Editing an antibody Fv against an excisionase family DNA-binding protein

The surface covered by this antibody was made mostly of loops. It combined a valine and leucine patch with a stretch running from a phenylalanine through glutamines to serines, and acidic helical residues lay alongside. The target was an excisionase family DNA-binding protein from Bacteria candidate phyla.

Target sequence: MATAKPHKVLAAGDVAKLLGVSYQYIDKLAQEGKLPFQQTSSGRIFLEEDVMAFKRKRDQKAKRDPRIKLRRRAKQG

Starting Fv: VH: QVQLVQSGAEVRKPGASVKVSCKASGDTSSIYFISWVRQAPGQGLEWMGSILMTLGLPAYAQKFQGRVTITADESTSTAYMELSSLRSEDTAIYYCARYELTPRKMDSWGKGTLVTVSS VL: DIQMTQSPSTLSASIGDRVTITCRASEGVEKLVAWYQQKPGKAPKLLIYKASNLQSGAPSRFSGSGSGTDFTLTISSLQPDDFATYYCQQTFNGPGTFGGGTKLEIK

The two are predicted to dock like this:
Amino acid sequence: MATAKPHKVLAAGDVAKLLGVSYQYIDKLAQEGKLPFQQTSSGRIFLEEDVMAFKRKRDQKAKRDPRIKLRRRAKQG
Amino acid sequence: QVQLVQSGAEVRKPGASVKVSCKASGDTSSIYFISWVRQAPGQGLEWMGSILMTLGLPAYAQKFQGRVTITADESTSTAYMELSSLRSEDTAIYYCARYELTPRKMDSWGKGTLVTVSS
Amino acid sequence: DIQMTQSPSTLSASIGDRVTITCRASEGVEKLVAWYQQKPGKAPKLLIYKASNLQSGAPSRFSGSGSGTDFTLTISSLQPDDFATYYCQQTFNGPGTFGGGTKLEIK
């Protein structure tokens, strides 16, 4: 039997910290469809697994093409 | 595999309130919403509001803002919808449905609760 | 609230016909639209989620397409069991509002 962990729900601020980017950049990623989210009455929520999948793709792309710079560190909002 | 069990039919007079329950059984470990959708006789489906079960975070359709209250008891996997200031046009079948964030689908529906509002 | 405008409200068709029902969102909802079939006295049954994903157990003659604001449900060859009312729903926010429905009747 595989042990299942509960899904973790993150607000945009938590995502910004995890990715090392600005709050505004998370909004941009969401608007552009690059980071899946669910809209709620209190704003966007994100599944940690989706955020970590995005991070893995970003980090792997940077290794294959060193001209690709990581996004600047998130601004505190 | 998830079953949604709703409370039984209700009869109310105009001006009263009604509270309908929706209990989810089966695998409830995922992140999900319970949505409340009503259908008056001969009419279409009307979304009333939803609640994110793990956070107790509700959203309401603008038409029902101020008259509907949606709550959750996560320990029993039960959502509640309370509609106040009832009118005859609130006579409808009230459904609950479960929306899973992974894979973003609403395939589990309760059988509905008939609420009749009559003088 | 995001409005979902569904058309036509009633559609008459014959067995074997190709049928298309449309739904337009008042603002962009990405691909987060679902389609339901409902028969009298029963809860709605999910057919399509995320615009184009066929629900397990739904007949393969049903397909969906669209992104942003414009969405379609297609029945490739109408069968007797398909005479029902169909609804679209945005699952982007809330989720979420329904279209007004399309009653599919025998011609």

Every structure here, and every gain, loss or neutral effect, was a computational estimate rather than a measurement. Numbering is sequential along each chain; antibody residues carry VH or VL, and unprefixed residues belong to the target.

Initially, Q38 was the hub, hydrogen bonding with VH Y99, VH R104 and the backbone of VL T91 and VL F92. Each variant was built on the baseline, the best design up to that point.

VH S29N and VH S30W replaced serines that only grazed H7. The model output was impaired binding, and the baseline stayed. No reliable pose emerged, so any difficulty accommodating the bulky tryptophan remained conjecture.

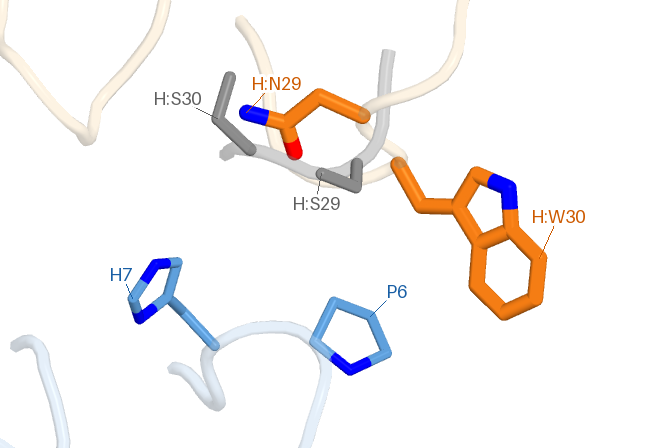
VH S29N and VH S30W, with old side chains gray, new ones orange, and target residues P6 and H7 blue. In every panel, a dashed line is a polar contact in that particular model; the text counts only contacts that most of the models share.

VH L57F, VL F92D and VL N93I altered residues resting against S42, F37 and Q39, respectively. Predicted affinity fell sharply, and the edits were dropped. The complex could not be placed confidently, but exchanging an aromatic ring for a carboxylate beside F37 plausibly sacrificed hydrophobic packing.

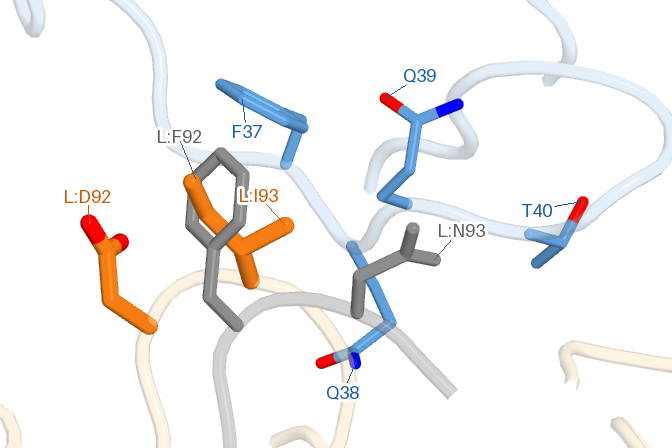
VL F92D and VL N93I beside target residues F37 through T40.

VH I31F enlarged a residue nestled against H7, V9 and L47, while VL T91D and VL N93I changed the neighbors of Q38 and Q39. The computed call was far worse. With no dependable pose, crowding by phenylalanine and burial of aspartate were only possible explanations.

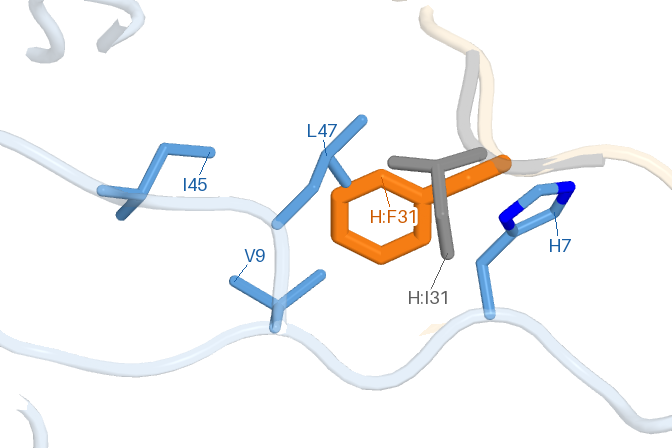
VH I31F overlaid on the baseline pose, with target residues H7, V9, I45 and L47.

VH I31V trimmed that same isoleucine, VH L101E replaced a leucine lying against Q38 and L47, and VL N93V changed a partner of Q39. With these edits, the modelled complex was much weaker and its geometry uncertain. Less hydrocarbon and a new charge around L47 may have spoiled a hydrophobic patch.

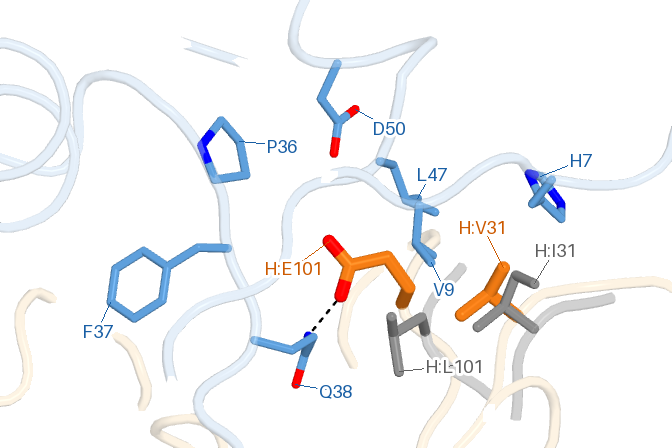
VH L101E and VH I31V among target residues including V9, Q38 and L47.

VH S29F replaced a serine skimming H7, and VL T91L replaced a threonine whose backbone bonded to Q38. The model indicated improved binding, and this variant became the baseline. VH F29 packed against P6, while VL L91 kept the backbone bond. Aromatic rings pair well with proline, which suggested a reason, although neither edit was tested alone.

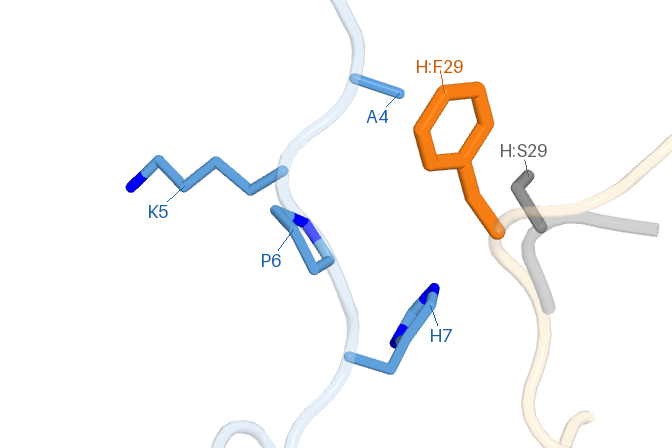
VH S29F with target residues A4, K5, P6 and H7.

VH T54I and VH T102K changed threonines that lightly brushed the target, the former at V9 and the latter at L47 and E49. VL K31D changed a residue without lasting contact. Predicted affinity rose, and all three edits entered the baseline. VH K102 lay against L47 and E49 and formed salt bridges with E49 and D50. VH I54 remained peripheral and VL D31 unengaged, but VH L55 now packed against V9. Lysine probably suited its site by offering hydrocarbon to the leucine and positive charge to the acids.

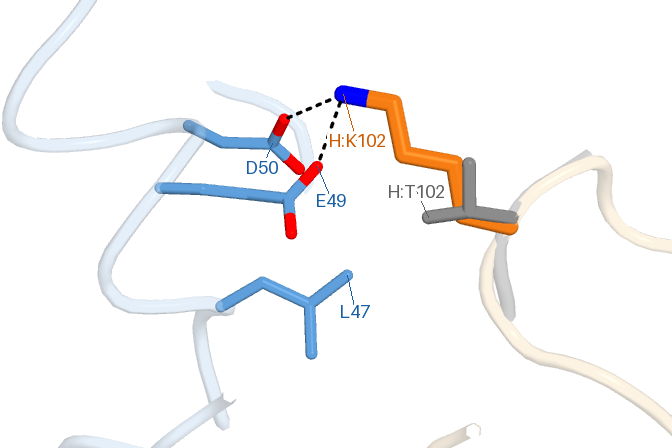
VH T102K with target residues L47, E49 and D50.

VH K102T and VL L91T restored the original threonines at the salt-bridging position and beside Q38. The prediction was worse, so the baseline held. VH T102 hydrogen bonded to E49, but the salt bridges disappeared, as did the packing of VH L55 against V9. VL T91 retained its backbone bond. This supported a role for the lysine without isolating it.

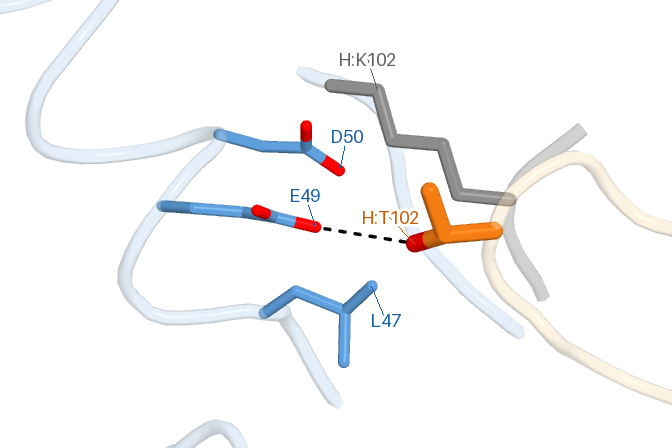
VH K102T with target residues L47, E49 and D50.

VH F29Y and VH L57I altered the partners of P6 and S42, while VH R104V removed an arginine bonded to Q38 and the F37 backbone. Once these were introduced, the predicted complex was far weaker. No trustworthy pose showed why. Valine's side chain could not have made those bonds, but the other edits might have mattered as much.

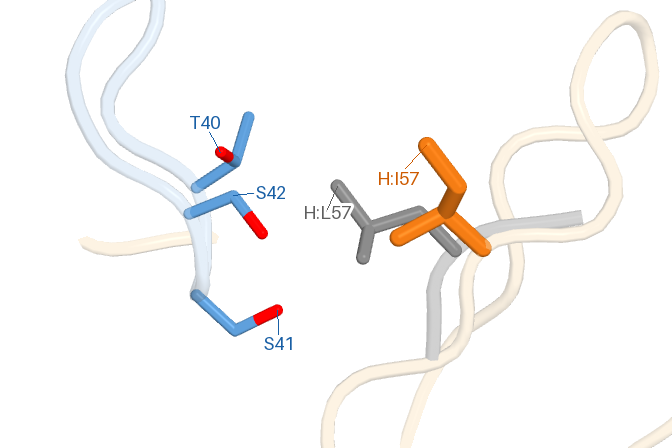
VH L57I overlaid on the baseline pose, with target residues T40, S41 and S42.

VH I54V shortened a residue grazing H7 and V9, VH R104E reversed that arginine's charge, and VL E30G removed a side chain resting on F37. Modelled binding was essentially unaltered, and the baseline was kept. VH E104 and VL G30 made no persistent contact, whereas VH V54 packed against V9 and VL F92 gained contact with Q39. Either the new packing compensated, or the arginine's bonds were worth less than they appeared.

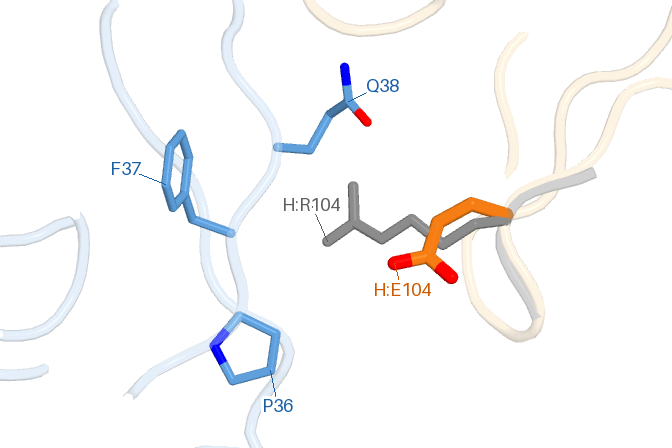
VH R104E with target residues P36, F37 and Q38.

VH F33W and VL F92Y enlarged rings lying against Q38 and F37, and VH K102I replaced the lysine paired with E49 and D50. Predicted affinity dropped steeply, with no convincing pose. Isoleucine could not form salt bridges, and the larger rings may also have fitted poorly.

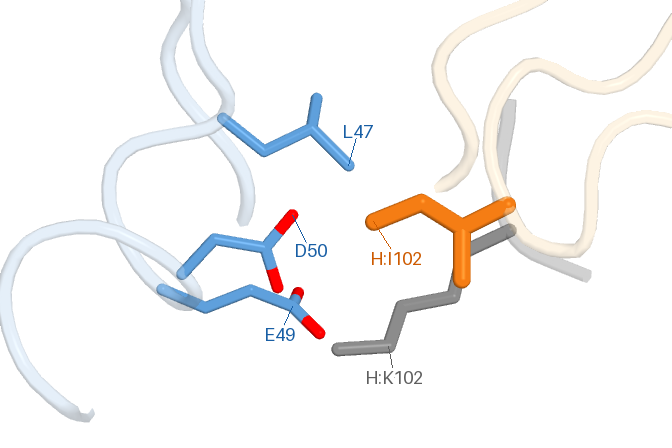
VH K102I overlaid on the baseline pose, with target residues L47, E49 and D50.

VH F33Y added a hydroxyl to the ring against Q38, while VH R104D replaced the arginine bonded to F37 and Q38. The computed verdict was much worse, and the pose was unresolved. Because glutamate had been tolerated at VH 104, suspicion leaned toward the tyrosine, although aspartate is shorter and the accompanying edits differed.

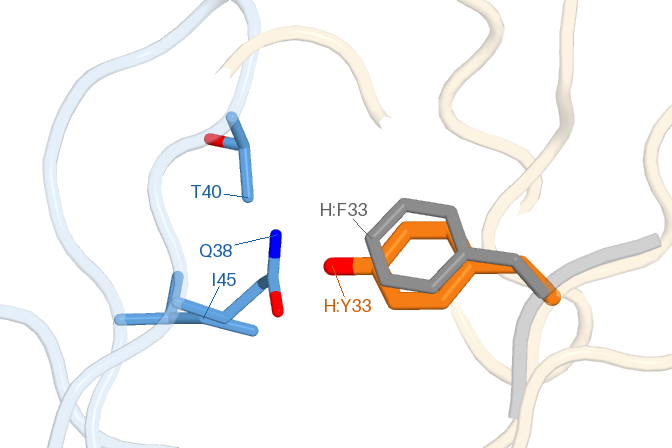
VH F33Y overlaid on the baseline pose, with target residues Q38, T40 and I45.

VH L52V changed a leucine just reaching I45, VH P58Y a proline whose backbone bonded to S41, and VL N93L the asparagine against Q39. Together they gave a far weaker modelled complex of uncertain geometry. Losing proline may have loosened its loop, and a hydrophobic residue again may have been a poor partner for polar Q39.

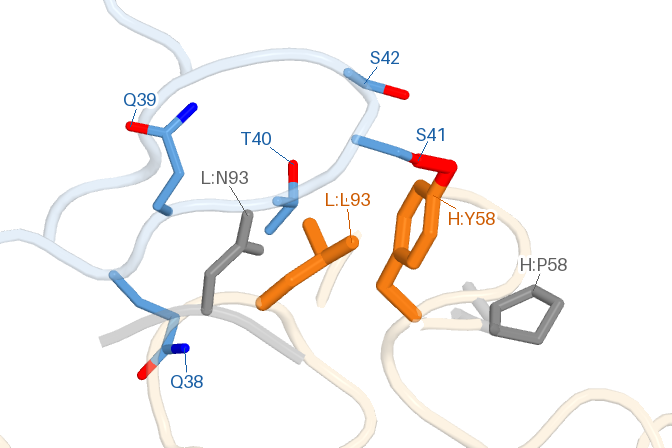
VL N93L and VH P58Y along target residues Q38 through S42.

VH P58I replaced the same proline at S41, and VL F92L replaced the ring against F37. The model reported severely impaired binding. Yet VH I58 kept its backbone bond, and VL L92 kept its contacts and added a backbone bond with Q39. VH F33 gained packing against T40, while VH L57 lost its packing against S42. These contacts did not readily explain so large a loss.

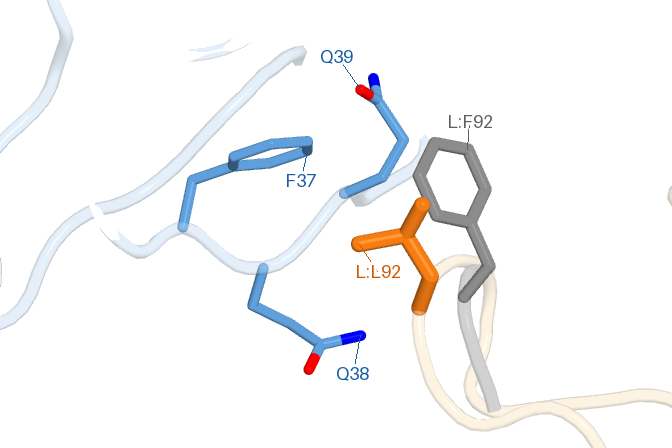
VL F92L with target residues F37, Q38 and Q39.

VH R104M was paired with VL F92L, changing residues that both engaged F37 and Q38. Expected affinity went down markedly. VH M104 only skimmed P36 and F37, whereas VL L92 preserved its packing and backbone bond. Since both variants carrying this leucine fared badly, the aromatic ring probably offered F37 something that leucine could not, though the companion edits left doubt.

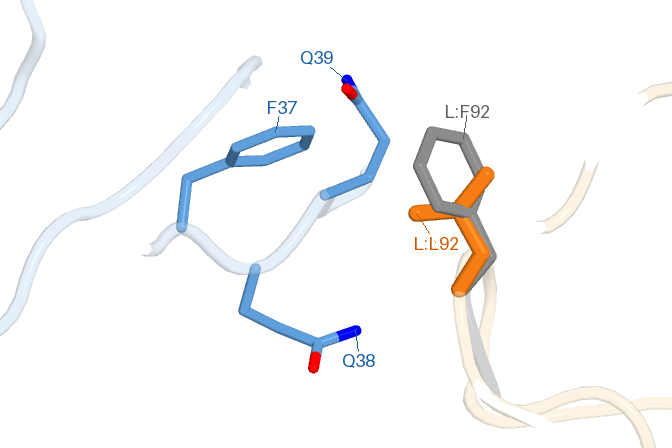
VL F92L beside the target stretch from F37 to Q39.

VH F29S removed the ring against P6, VH I54S replaced the isoleucine near H7 and V9, and VL L91T restored threonine beside Q38. The predicted result was far worse. Both serines made only glancing contact, and VH L55 lost its packing against V9, although the VL 91 backbone bond survived and VH F33 gained contact with T40. Reduced hydrophobic coverage of P6 and V9 was a likely contributor.

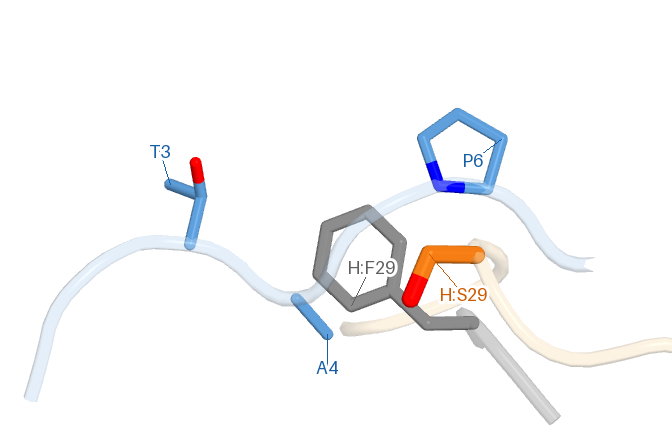
VH F29S with target residues T3, A4 and P6.

VH L101I reshaped the residue against Q38 and L47, VH P103R replaced a proline without stable contact, and VL N93S shortened the neighbor of Q39. With these edits the predicted complex was tighter, and all were carried forward. VH I101 and VL S93 kept the same partners, VH R103 stayed unengaged, and VH I54 settled against V9. A subtly better fit or longer-range attraction to the acidic helix might have helped, but the contacts singled out no edit.

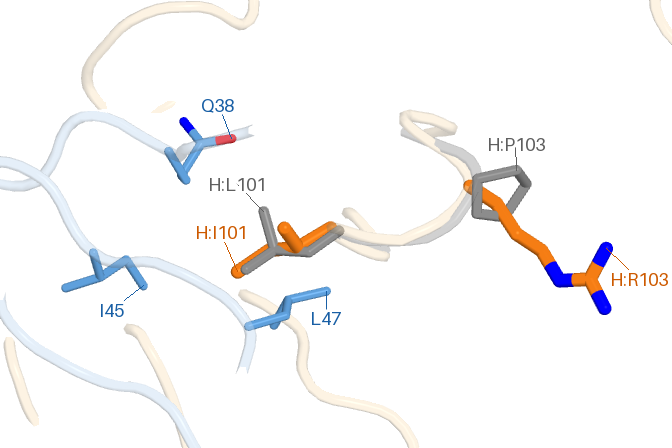
VH L101I and VH P103R with target residues Q38, I45 and L47.

That variant was the best overall, with far better predicted binding than the start. It carried VH S29F, VH T54I, VH L101I, VH T102K, VH P103R, VL K31D, VL T91L and VL N93S. Its confidently modelled interface also included a salt bridge from framework residue VH E74 to K5.

Final Fv: VH: QVQLVQSGAEVRKPGASVKVSCKASGDTFSIYFISWVRQAPGQGLEWMGSILMILGLPAYAQKFQGRVTITADESTSTAYMELSSLRSEDTAIYYCARYEIKRRKMDSWGKGTLVTVSS VL: DIQMTQSPSTLSASIGDRVTITCRASEGVEDLVAWYQQKPGKAPKLLIYKASNLQSGAPSRFSGSGSGTDFTLTISSLQPDDFATYYCQQLFSGPGTFGGGTKLEIK

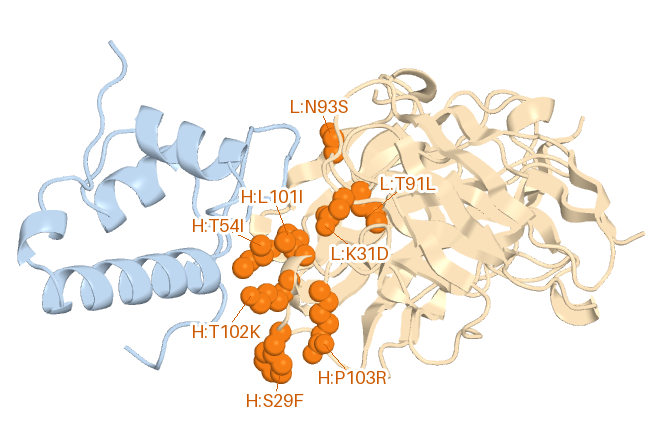
The whole final complex, with the target pale blue, the binder pale orange and side chains differing from the start as orange spheres.

The predictions favored a binder that surrounded Q38, using VH F33, VH Y99 and the backbone at VL 91 and VL 92. They favored phenylalanine at VL 92 against F37 and at VH 29 against P6, leucine at VL 91, and aliphatic residues at VH 31, 54, 55 and 101 over V9 and L47. Lysine at VH 102 matched E49 and D50, and a small polar residue at VL 93 suited Q39. Arginine at VH 104 was the safer choice, though replaceable in one combination.

They disfavored variants with acids at VH 101, VL 91 or VL 92, larger rings at VH 33, hydrophobic residues at VL 93, or replacements for VH P58 or VL F92. Because edits always came in groups, each of these preferences remained an inference.